Recognition of a Listeria Crp-type protein by a minibinder

An exposed strand edge beside a group of helices poses a double problem for a binder. The strand offers backbone groups that need hydrogen-bond partners in register, while the adjoining surface mixes aromatic and aliphatic side chains with charged ones that are costly to take out of water. The target here is an HTH Crp-type domain-containing protein from Listeria, possibly a single domain of it, and the binder has 63 residues. All structures and binding effects described are predictions, not experimental observations.

Target sequence: MEDVVQDSIYFVQAGICESSKHGHTMSFIGKHDIVGISDILGNEESFVSVIALTDTIAWRFSKEEVMRKLMYSQEGAFYLYHYMKRMNIKLLEKYTLQTFDTREQLIGILTYLGQLYGEDEPNQMKLPKIFTKQIIANYMGASRQHISRLCKQLEMEGVFEKDEHRFILNKKEIAHV

Starting binder: MRERKIVIRVRDDDPDPSGAYLFRIKPATENGVAIAQVLDSSKDRTTWELLDEVLAESSLDPR

Here is the predicted structure of the unmutated complex.
Amino acid sequence: MEDVVQDSIYFVQAGICESSKHGHTMSFIGKHDIVGISDILGNEESFVSVIALTDTIAWRFSKEEVMRKLMYSQEGAFYLYHYMKRMNIKLLEKYTLQTFDTREQLIGILTYLGQLYGEDEPNQMKLPKIFTKQIIANYMGASRQHISRLCKQLEMEGVFEKDEHRFILNKKEIAHV
Amino acid sequence: MRERKIVIRVRDDDPDPSGAYLFRIKPATENGVAIAQVLDSSKDRTTWELLDEVLAESSLDPR
Repeated sequence: MEDVVQDSIYFVQAGICESSKHGHTMSFIGKHDIVGISDILGNEESFVSVIALTDTIAWRFSKEEVMRKLMYSQEGAFYLYHYMKRMNIKLLEKYTLQTFDTREQLIGILTYLGQLYGEDEPNQMKLPKIFTKQIIANYMGASRQHISRLCKQLEMEGVFEKDEHRFILNKKEIAHV
Repeated sequence: MRERKIVIRVRDDDPDPSGAYLFRIKPATENGVAIAQVLDSSKDRTTWELLDEVLAESSLDPR
């Protein structure tokens, strides 16, 4: 059986994963994120499913080892508090974006993903190829068709372009939005 | 609809859970199961220190 993973905590070193529930993408998980930490005290099933979108490199620890660190190390507990704060802010930022219209949500999401996972250059930000229109639509809760129409509109406006199947954001245009 | 737990299948024998192991986890196929492969280990005498490192890294805002 493949359920040994449920007793483990993964510290991601490279790659991109997604967390999902009922087919909806809840968040992306990348370098220096922790998989399984929310369930550290319980024997219950995880709230979300986590899958790798790319080859992912991670250190695996037992829940018992992580718990022991947290119970017997002030630094460990302090670090975990800051991680959980960072995750909470991440969720609040996503929630805030949902108060905007879909066009503004798309701009905000592409900017966010570029900042976290992209190649940052003086005038532009290139997103990894794994962030397809379908992946973005799943994250936004929108149809791929709707996202495709918005992408065409934004390209015409100069907000971004696609090169080699990657989103390339124009930093100058994003700053004026 | 059924909730699935974190689903990673270790390719061969799963190593001793008491240690730290570096895994490469490949994207899941359409069957929804990702295959994990052990790349390295950090047995007993470095596990506590390695955990300090990864927790500290995780506490920082990524760039």

At the outset, binder residues 21 to 25 pair with the target strand running from T56 to R60. A binder helix lays L50, L51, V54 and L55 across a patch formed by target F11, W59, F61, V66 and Y79, and the binder's tail reaches target R86. Each mutant is compared with the working design, the best so far, which is initially this starting binder.

The first mutant combines L22->A and E57->D, and is computed to be unfavorable. On the binder's pairing strand, L22 covers target I57, A58 and W59, whereas alanine reaches only W59. In the helix, the shorter D57 still meets target H32, so the lost nonpolar cover is the likelier cause.

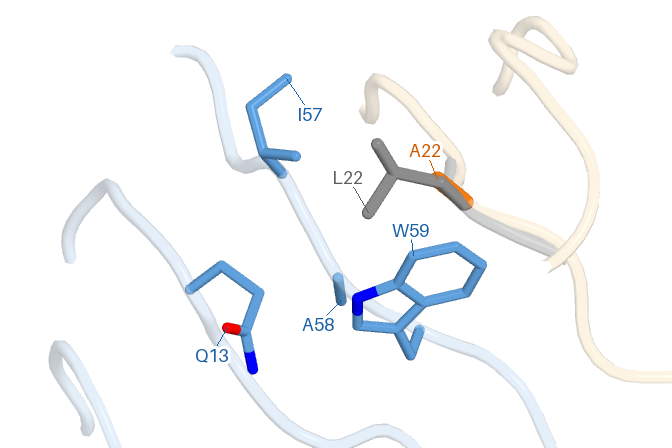
L22->A beside target I57, A58 and W59, with the old side chain in gray, the new one in orange and target residues in blue. Only one of the repeated predictions is pictured each time, with dashes for its possible hydrogen bonds; the text goes by what most predictions agree on, which may be fewer bonds.

With L50->Y, L51->V and L60->A, the modelled interaction gets much weaker. In the binder helix, Y50 keeps target W59 but loses F61, and V51 no longer reaches target V66. The tail's backbone hydrogen bond from position 60 to target R86 also disappears. New contacts with target H32 and H82 apparently cannot make up for these losses.

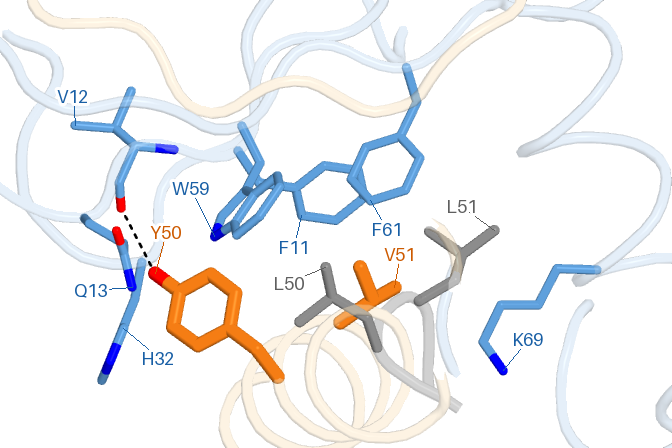
L50->Y and L51->V with target F11, W59, F61 and K69.

The pair I8->K and D16->Q is computed to be unfavorable. I8, on the binder's first strand, rests against target Y10, while lysine only grazes it and is probably a poorer partner for the ring. Binder loop position 16 makes only marginal contact with target R60 as either residue.

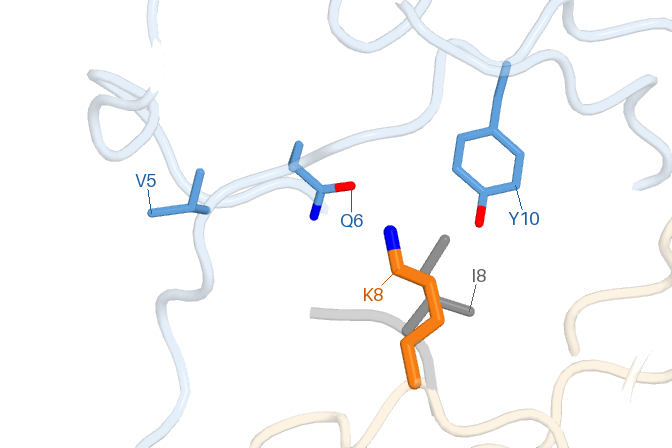
I8->K near target V5, Q6 and Y10.

Introducing R9->I, A20->N and D52->Y weakens the modelled interaction. Binder position 9 loses touch with target E2, and N20 sits against target F61 as the alanine does. In the helix, Y52 finds target E75, G76 and Y79 but gives up the aspartate's salt bridge to K69. The trade of charged partners for new packing may be a poor one.

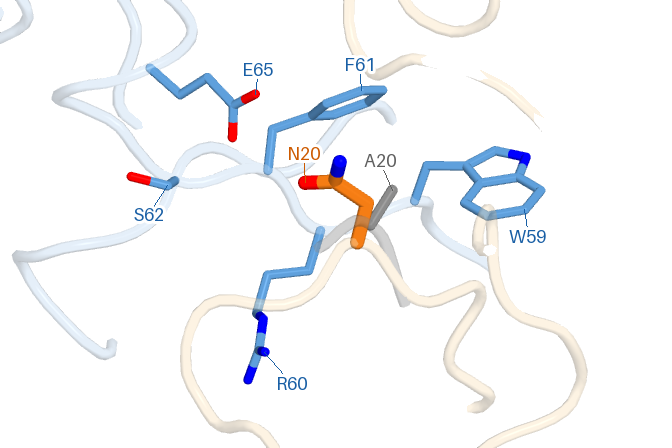
A20->N among target W59, R60, F61 and E65.

The replacements I6->L, V7->R and L60->Y are computed to be roughly neutral, and are not carried forward. Binder L6 settles against target D3, V5 and V50, where isoleucine only brushes V50, and R7 gains a salt bridge to target E2. Y60 preserves the backbone hydrogen bond to target R86. The added contacts bring no evident net benefit.

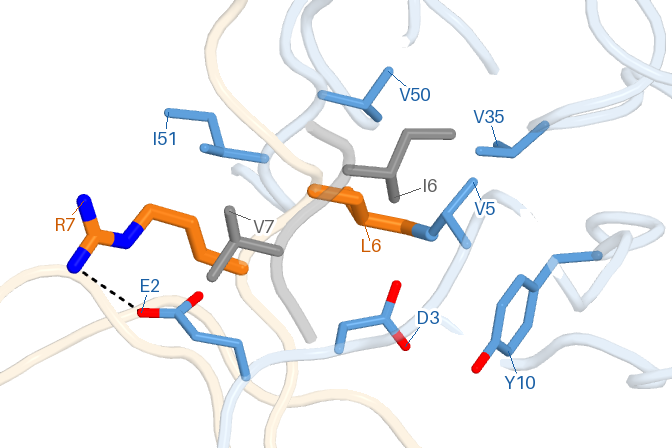
I6->L and V7->R with target E2, D3, V5 and V50.

When A20->L accompanies S59->D, the result is computed to be strongly unfavorable. Binder L20, in the loop before the pairing strand, still touches target F61. At the end of the helix, D59 meets target H32 instead of Y79, and binder A56 also loses Y79. Crowding at position 20 or a new charge near the aromatic surface could be responsible.

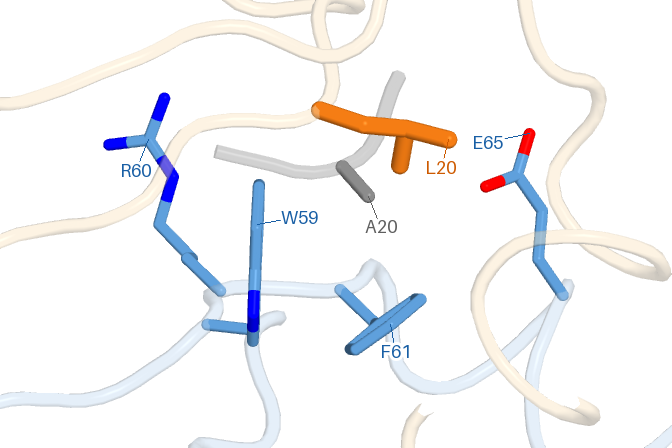
A20->L beside target W59, R60, F61 and E65.

The modelled interaction gets weaker with L51->M and L55->R. Both of these helix leucines touch target F11, and neither replacement does. Binder M51 retains target F61, V66 and K69 and adds E65, while R55 keeps only target Y79. Uncovering F11 and bringing a positive charge toward this largely nonpolar patch are both plausible costs.

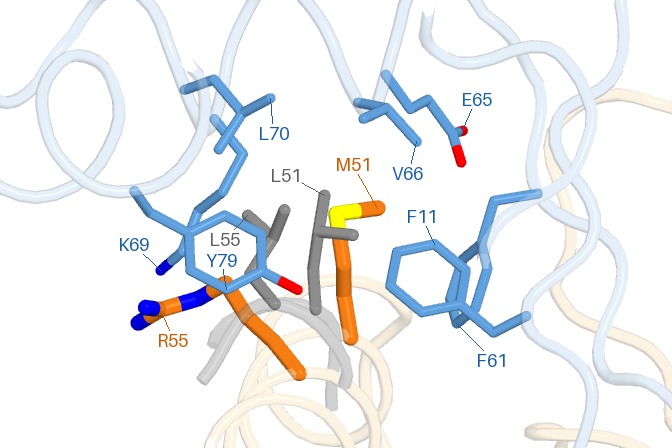
L51->M and L55->R with target F11, F61, V66, K69 and Y79.

A mutant carrying F23->L, K26->D and W48->A leaves the modelled interaction about the same, and the working design stands. Binder L23 keeps the backbone pairing with target A58 and touches Y10 and R60. D26 puts a negative charge near target D55, and A48 surrenders the tryptophan's packing on target R68 and K69. Either these changes matter little or their effects cancel.

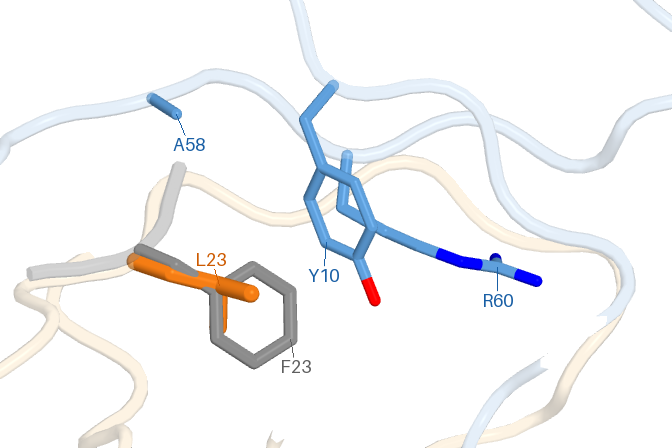
F23->L with target Y10, A58 and R60.

Together, K5->P, I8->V and Y21->F are computed to be unfavorable. Binder P5 gains a contact with target S49, but the smaller V8 has no lasting hold on target Y10 in this pose. F21 maintains the backbone pairing with target R60, which needs no side-chain hydroxyl. The loss at Y10 may contribute, although no replacement is isolated.

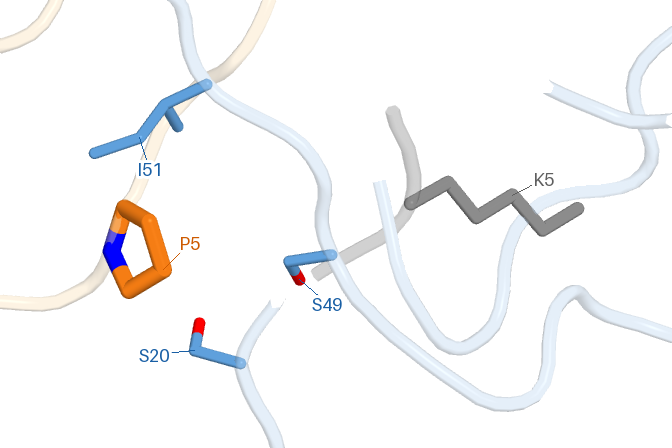
K5->P near target S20, S49 and I51, with the old binder superimposed on the new pose.

The combination L22->N and F23->Y makes the modelled interaction weaker. Like alanine, binder N22 touches target W59 but leaves I57 and A58. Y23 remains paired with target A58 and adds a hydrogen bond to R60. That polar gain seemingly fails to repay the lost nonpolar packing next door.

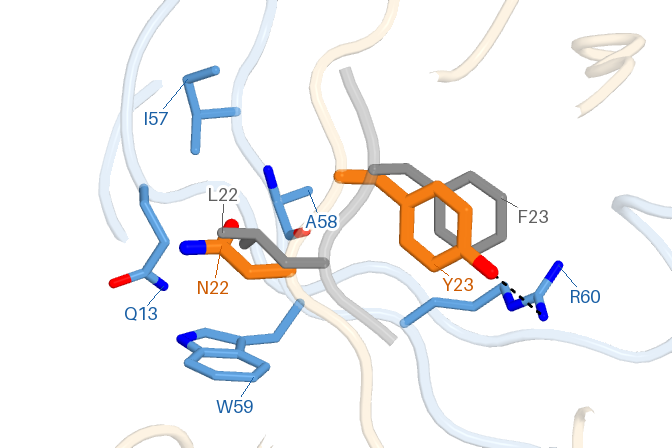
L22->N and F23->Y with target I57, A58, W59 and R60.

R9->Y with P15->G is computed to be unfavorable. Binder Y9 loses the arginine's contact with target E2. In the following loop, G15 drops the backbone hydrogen bond to target R60, and the salt bridge from binder D14 to R60 goes too. Glycine may loosen a loop that proline holds in shape.

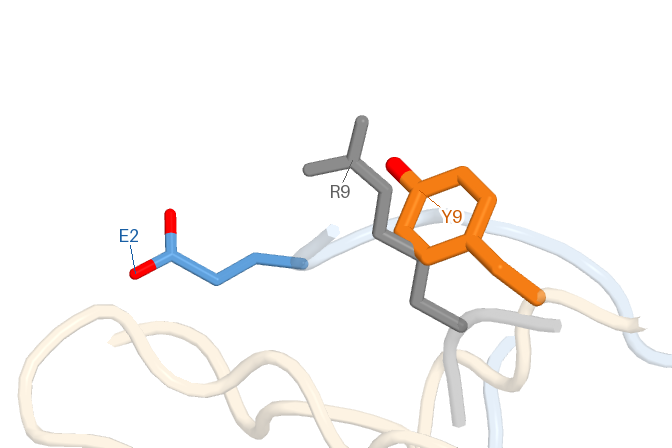
R9->Y near target E2.

For L22->W and A56->E, the modelled interaction becomes far weaker. Binder W22 spreads over target Q13, I57 and W59 but loses A58, and binder R24 comes away from I57. In the helix, E56 puts a carboxylate against target Y79, where a methyl group sufficed. An oversized ring, a poorly solvated charge or both could explain the result.

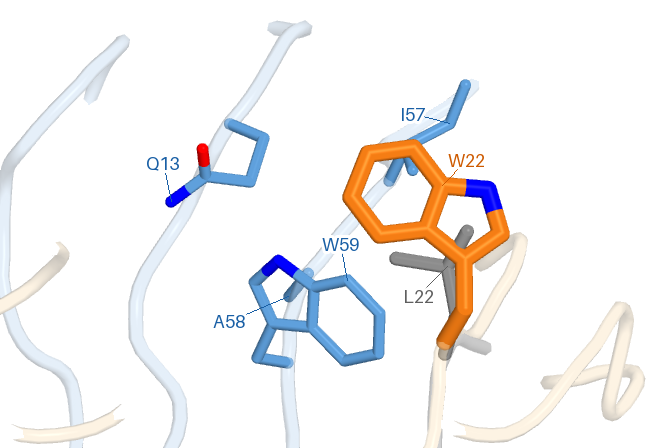
L22->W against target Q13, I57, A58 and W59.

The mutant with K5->R and L51->V is computed to be unfavorable. Binder position 5 hardly engages the target with either basic residue. V51 keeps target F61 and K69 but loses F11 and V66. Since valine misses V66 in both mutants that contain it at this position, it seems too short for the site.

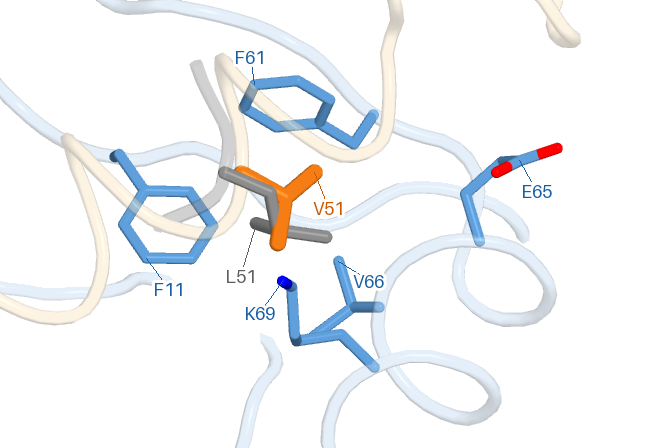
L51->V with target F11, F61, V66 and K69.

Combining I8->A, F23->Y and L51->R is computed to be highly unfavorable. The complex has no reliable predicted arrangement, so no new contacts can be assigned. A charge among target F11, F61 and V66, where binder L51 normally sits, is a reasonable suspect, as is the shortened side chain facing target Y10.

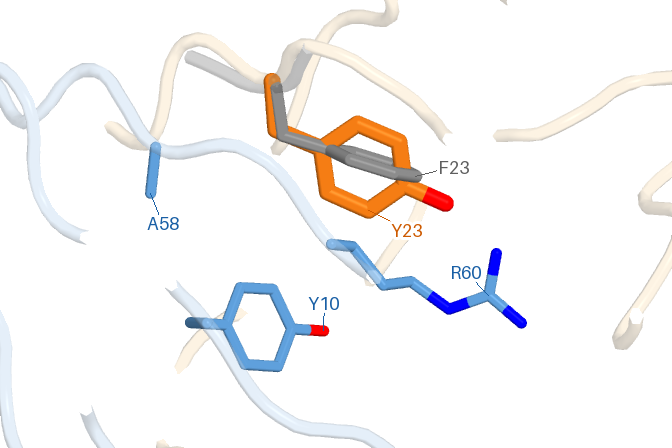
F23->Y with target Y10, A58 and R60, in an uncertain pose.

With I6->L, I8->V and F23->L, the modelled interaction gets stronger, and this mutant becomes the working design. Binder L6 now lies against target Y10, V50 and I51, V8 holds on to Y10, and L23 preserves the pairing with target A58. Binder E3 also gains packing on target F47 and V48 and a hydrogen bond to S49, while binder D14 and P15 release target R60. Each replacement has appeared before in a mutant that brought no gain, so the benefit may depend on their jointly reseating the binder's N-terminal segment.

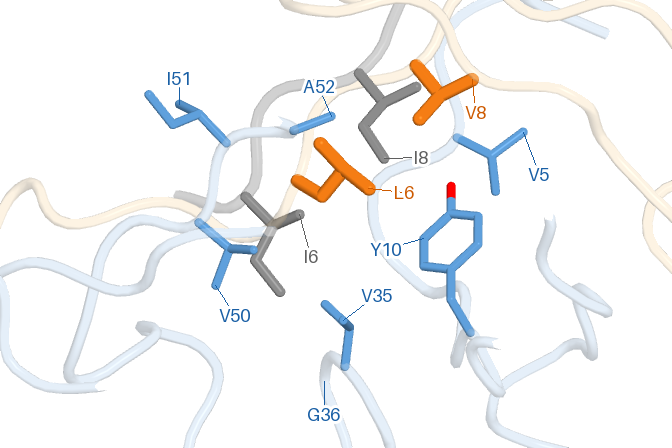
I6->L and I8->V with target Y10, V35, V50 and I51.

On this background, K5->P and L60->S are computed to be favorable, and both are kept. Binder K5 has by now come to lie against target D39 and S46, close to the like charge of K63. Proline retains S46, removes that repulsion and may stiffen the segment, which could explain why it fares better here than in the earlier pose. Binder S60 makes only glancing contact with target R86, so its contacts suggest no reason for a gain.

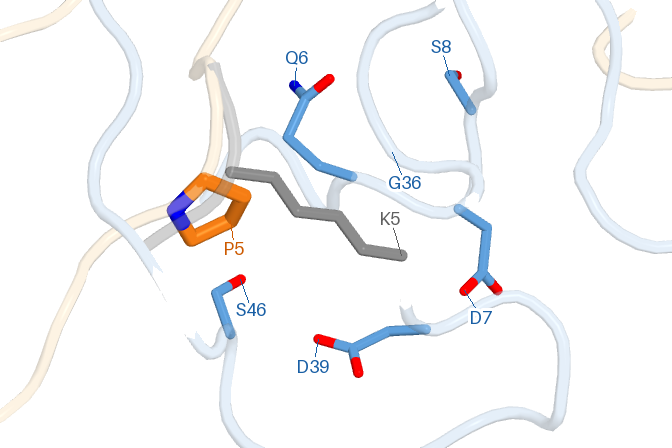
K5->P with target Q6, D39 and S46.

L6->S together with L55->F weakens the modelled interaction, and neither is retained. Binder S6 touches target V50 and hydrogen bonds to its backbone but leaves Y10, V35 and I51, and binder E3 loses its hold on target F47, V48 and S49. In the helix, F55 adds target I34, I37, V66 and K69 to the leucine's partners. The loosened N-terminal segment may outweigh this broader packing, or the ring may itself fit poorly.

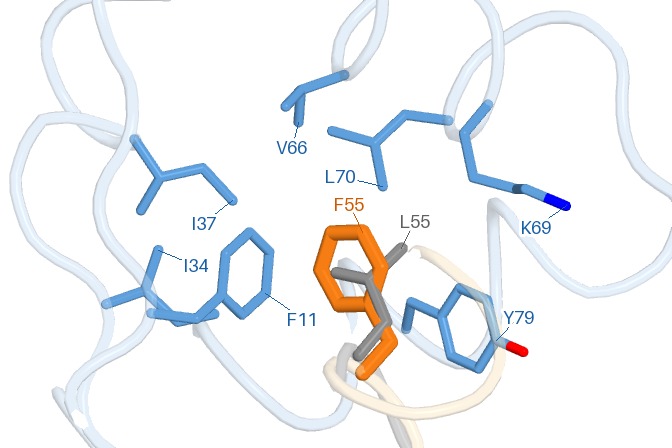
L55->F among target F11, I34, I37, V66, K69, L70 and Y79.

The replacements V7->R and S42->P are computed to be favorable and enter the working design. Binder V7 only skims target V4 and Q6, whereas the long arginine reaches M1, this time without a salt bridge to E2. In a binder loop, P42 sets its nonpolar ring against target W59, which serine scarcely meets. Either contact could account for the gain.

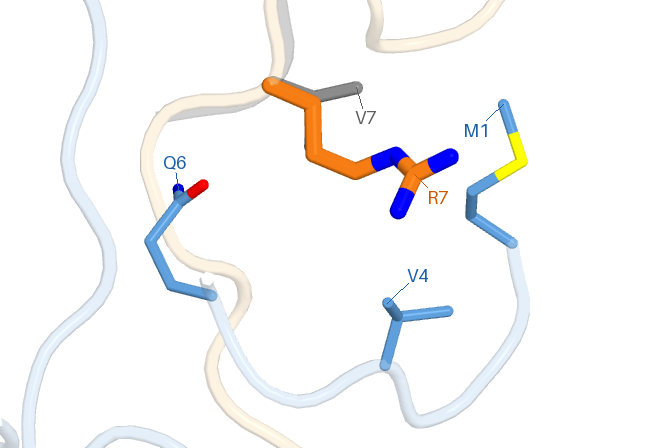
V7->R near target M1, V4 and Q6.

This mutant is the best overall, carrying K5->P, I6->L, V7->R, I8->V, F23->L, S42->P and L60->S. Its interface is predicted with confidence, and the modelled interaction is much stronger than that of the starting binder.

Final binder: MRERPLRVRVRDDDPDPSGAYLLRIKPATENGVAIAQVLDSPKDRTTWELLDEVLAESSSDPR

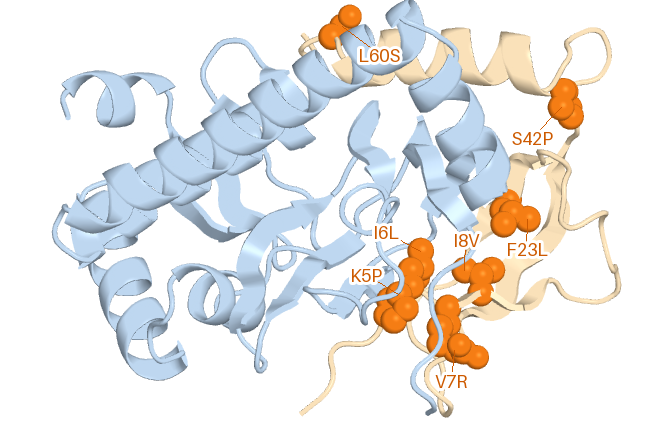
The whole final complex, with the target in pale blue, the binder in pale orange and side chains that differ from the start as orange spheres.

The predictions favor a binder that pairs its backbone with target T56, A58 and R60 and covers the neighboring surfaces with medium-sized aliphatic side chains. Leucine is preferred at binder position 22, over target I57, A58 and W59, and at 51, among target F11, F61 and V66. Mutants with smaller, polar or bulkier residues at these positions all fare worse, though each carries other changes too. Binder L50, V54 and L55 complete the nonpolar face of the helix, with D52 pairing with target K69 at its rim.

The N-terminal segment does best with L6 and V8 against target Y10, accompanied by L23 on the pairing strand. Proline at binder positions 5 and 42 and arginine at 7 belong to favored combinations, and position 60 can reach target R86 through its backbone, as it does again in the final design. The predictions argue against enlarging binder A20, putting charges at 51, 55, 56 or 59, or giving up nonpolar packing for an extra hydrogen bond.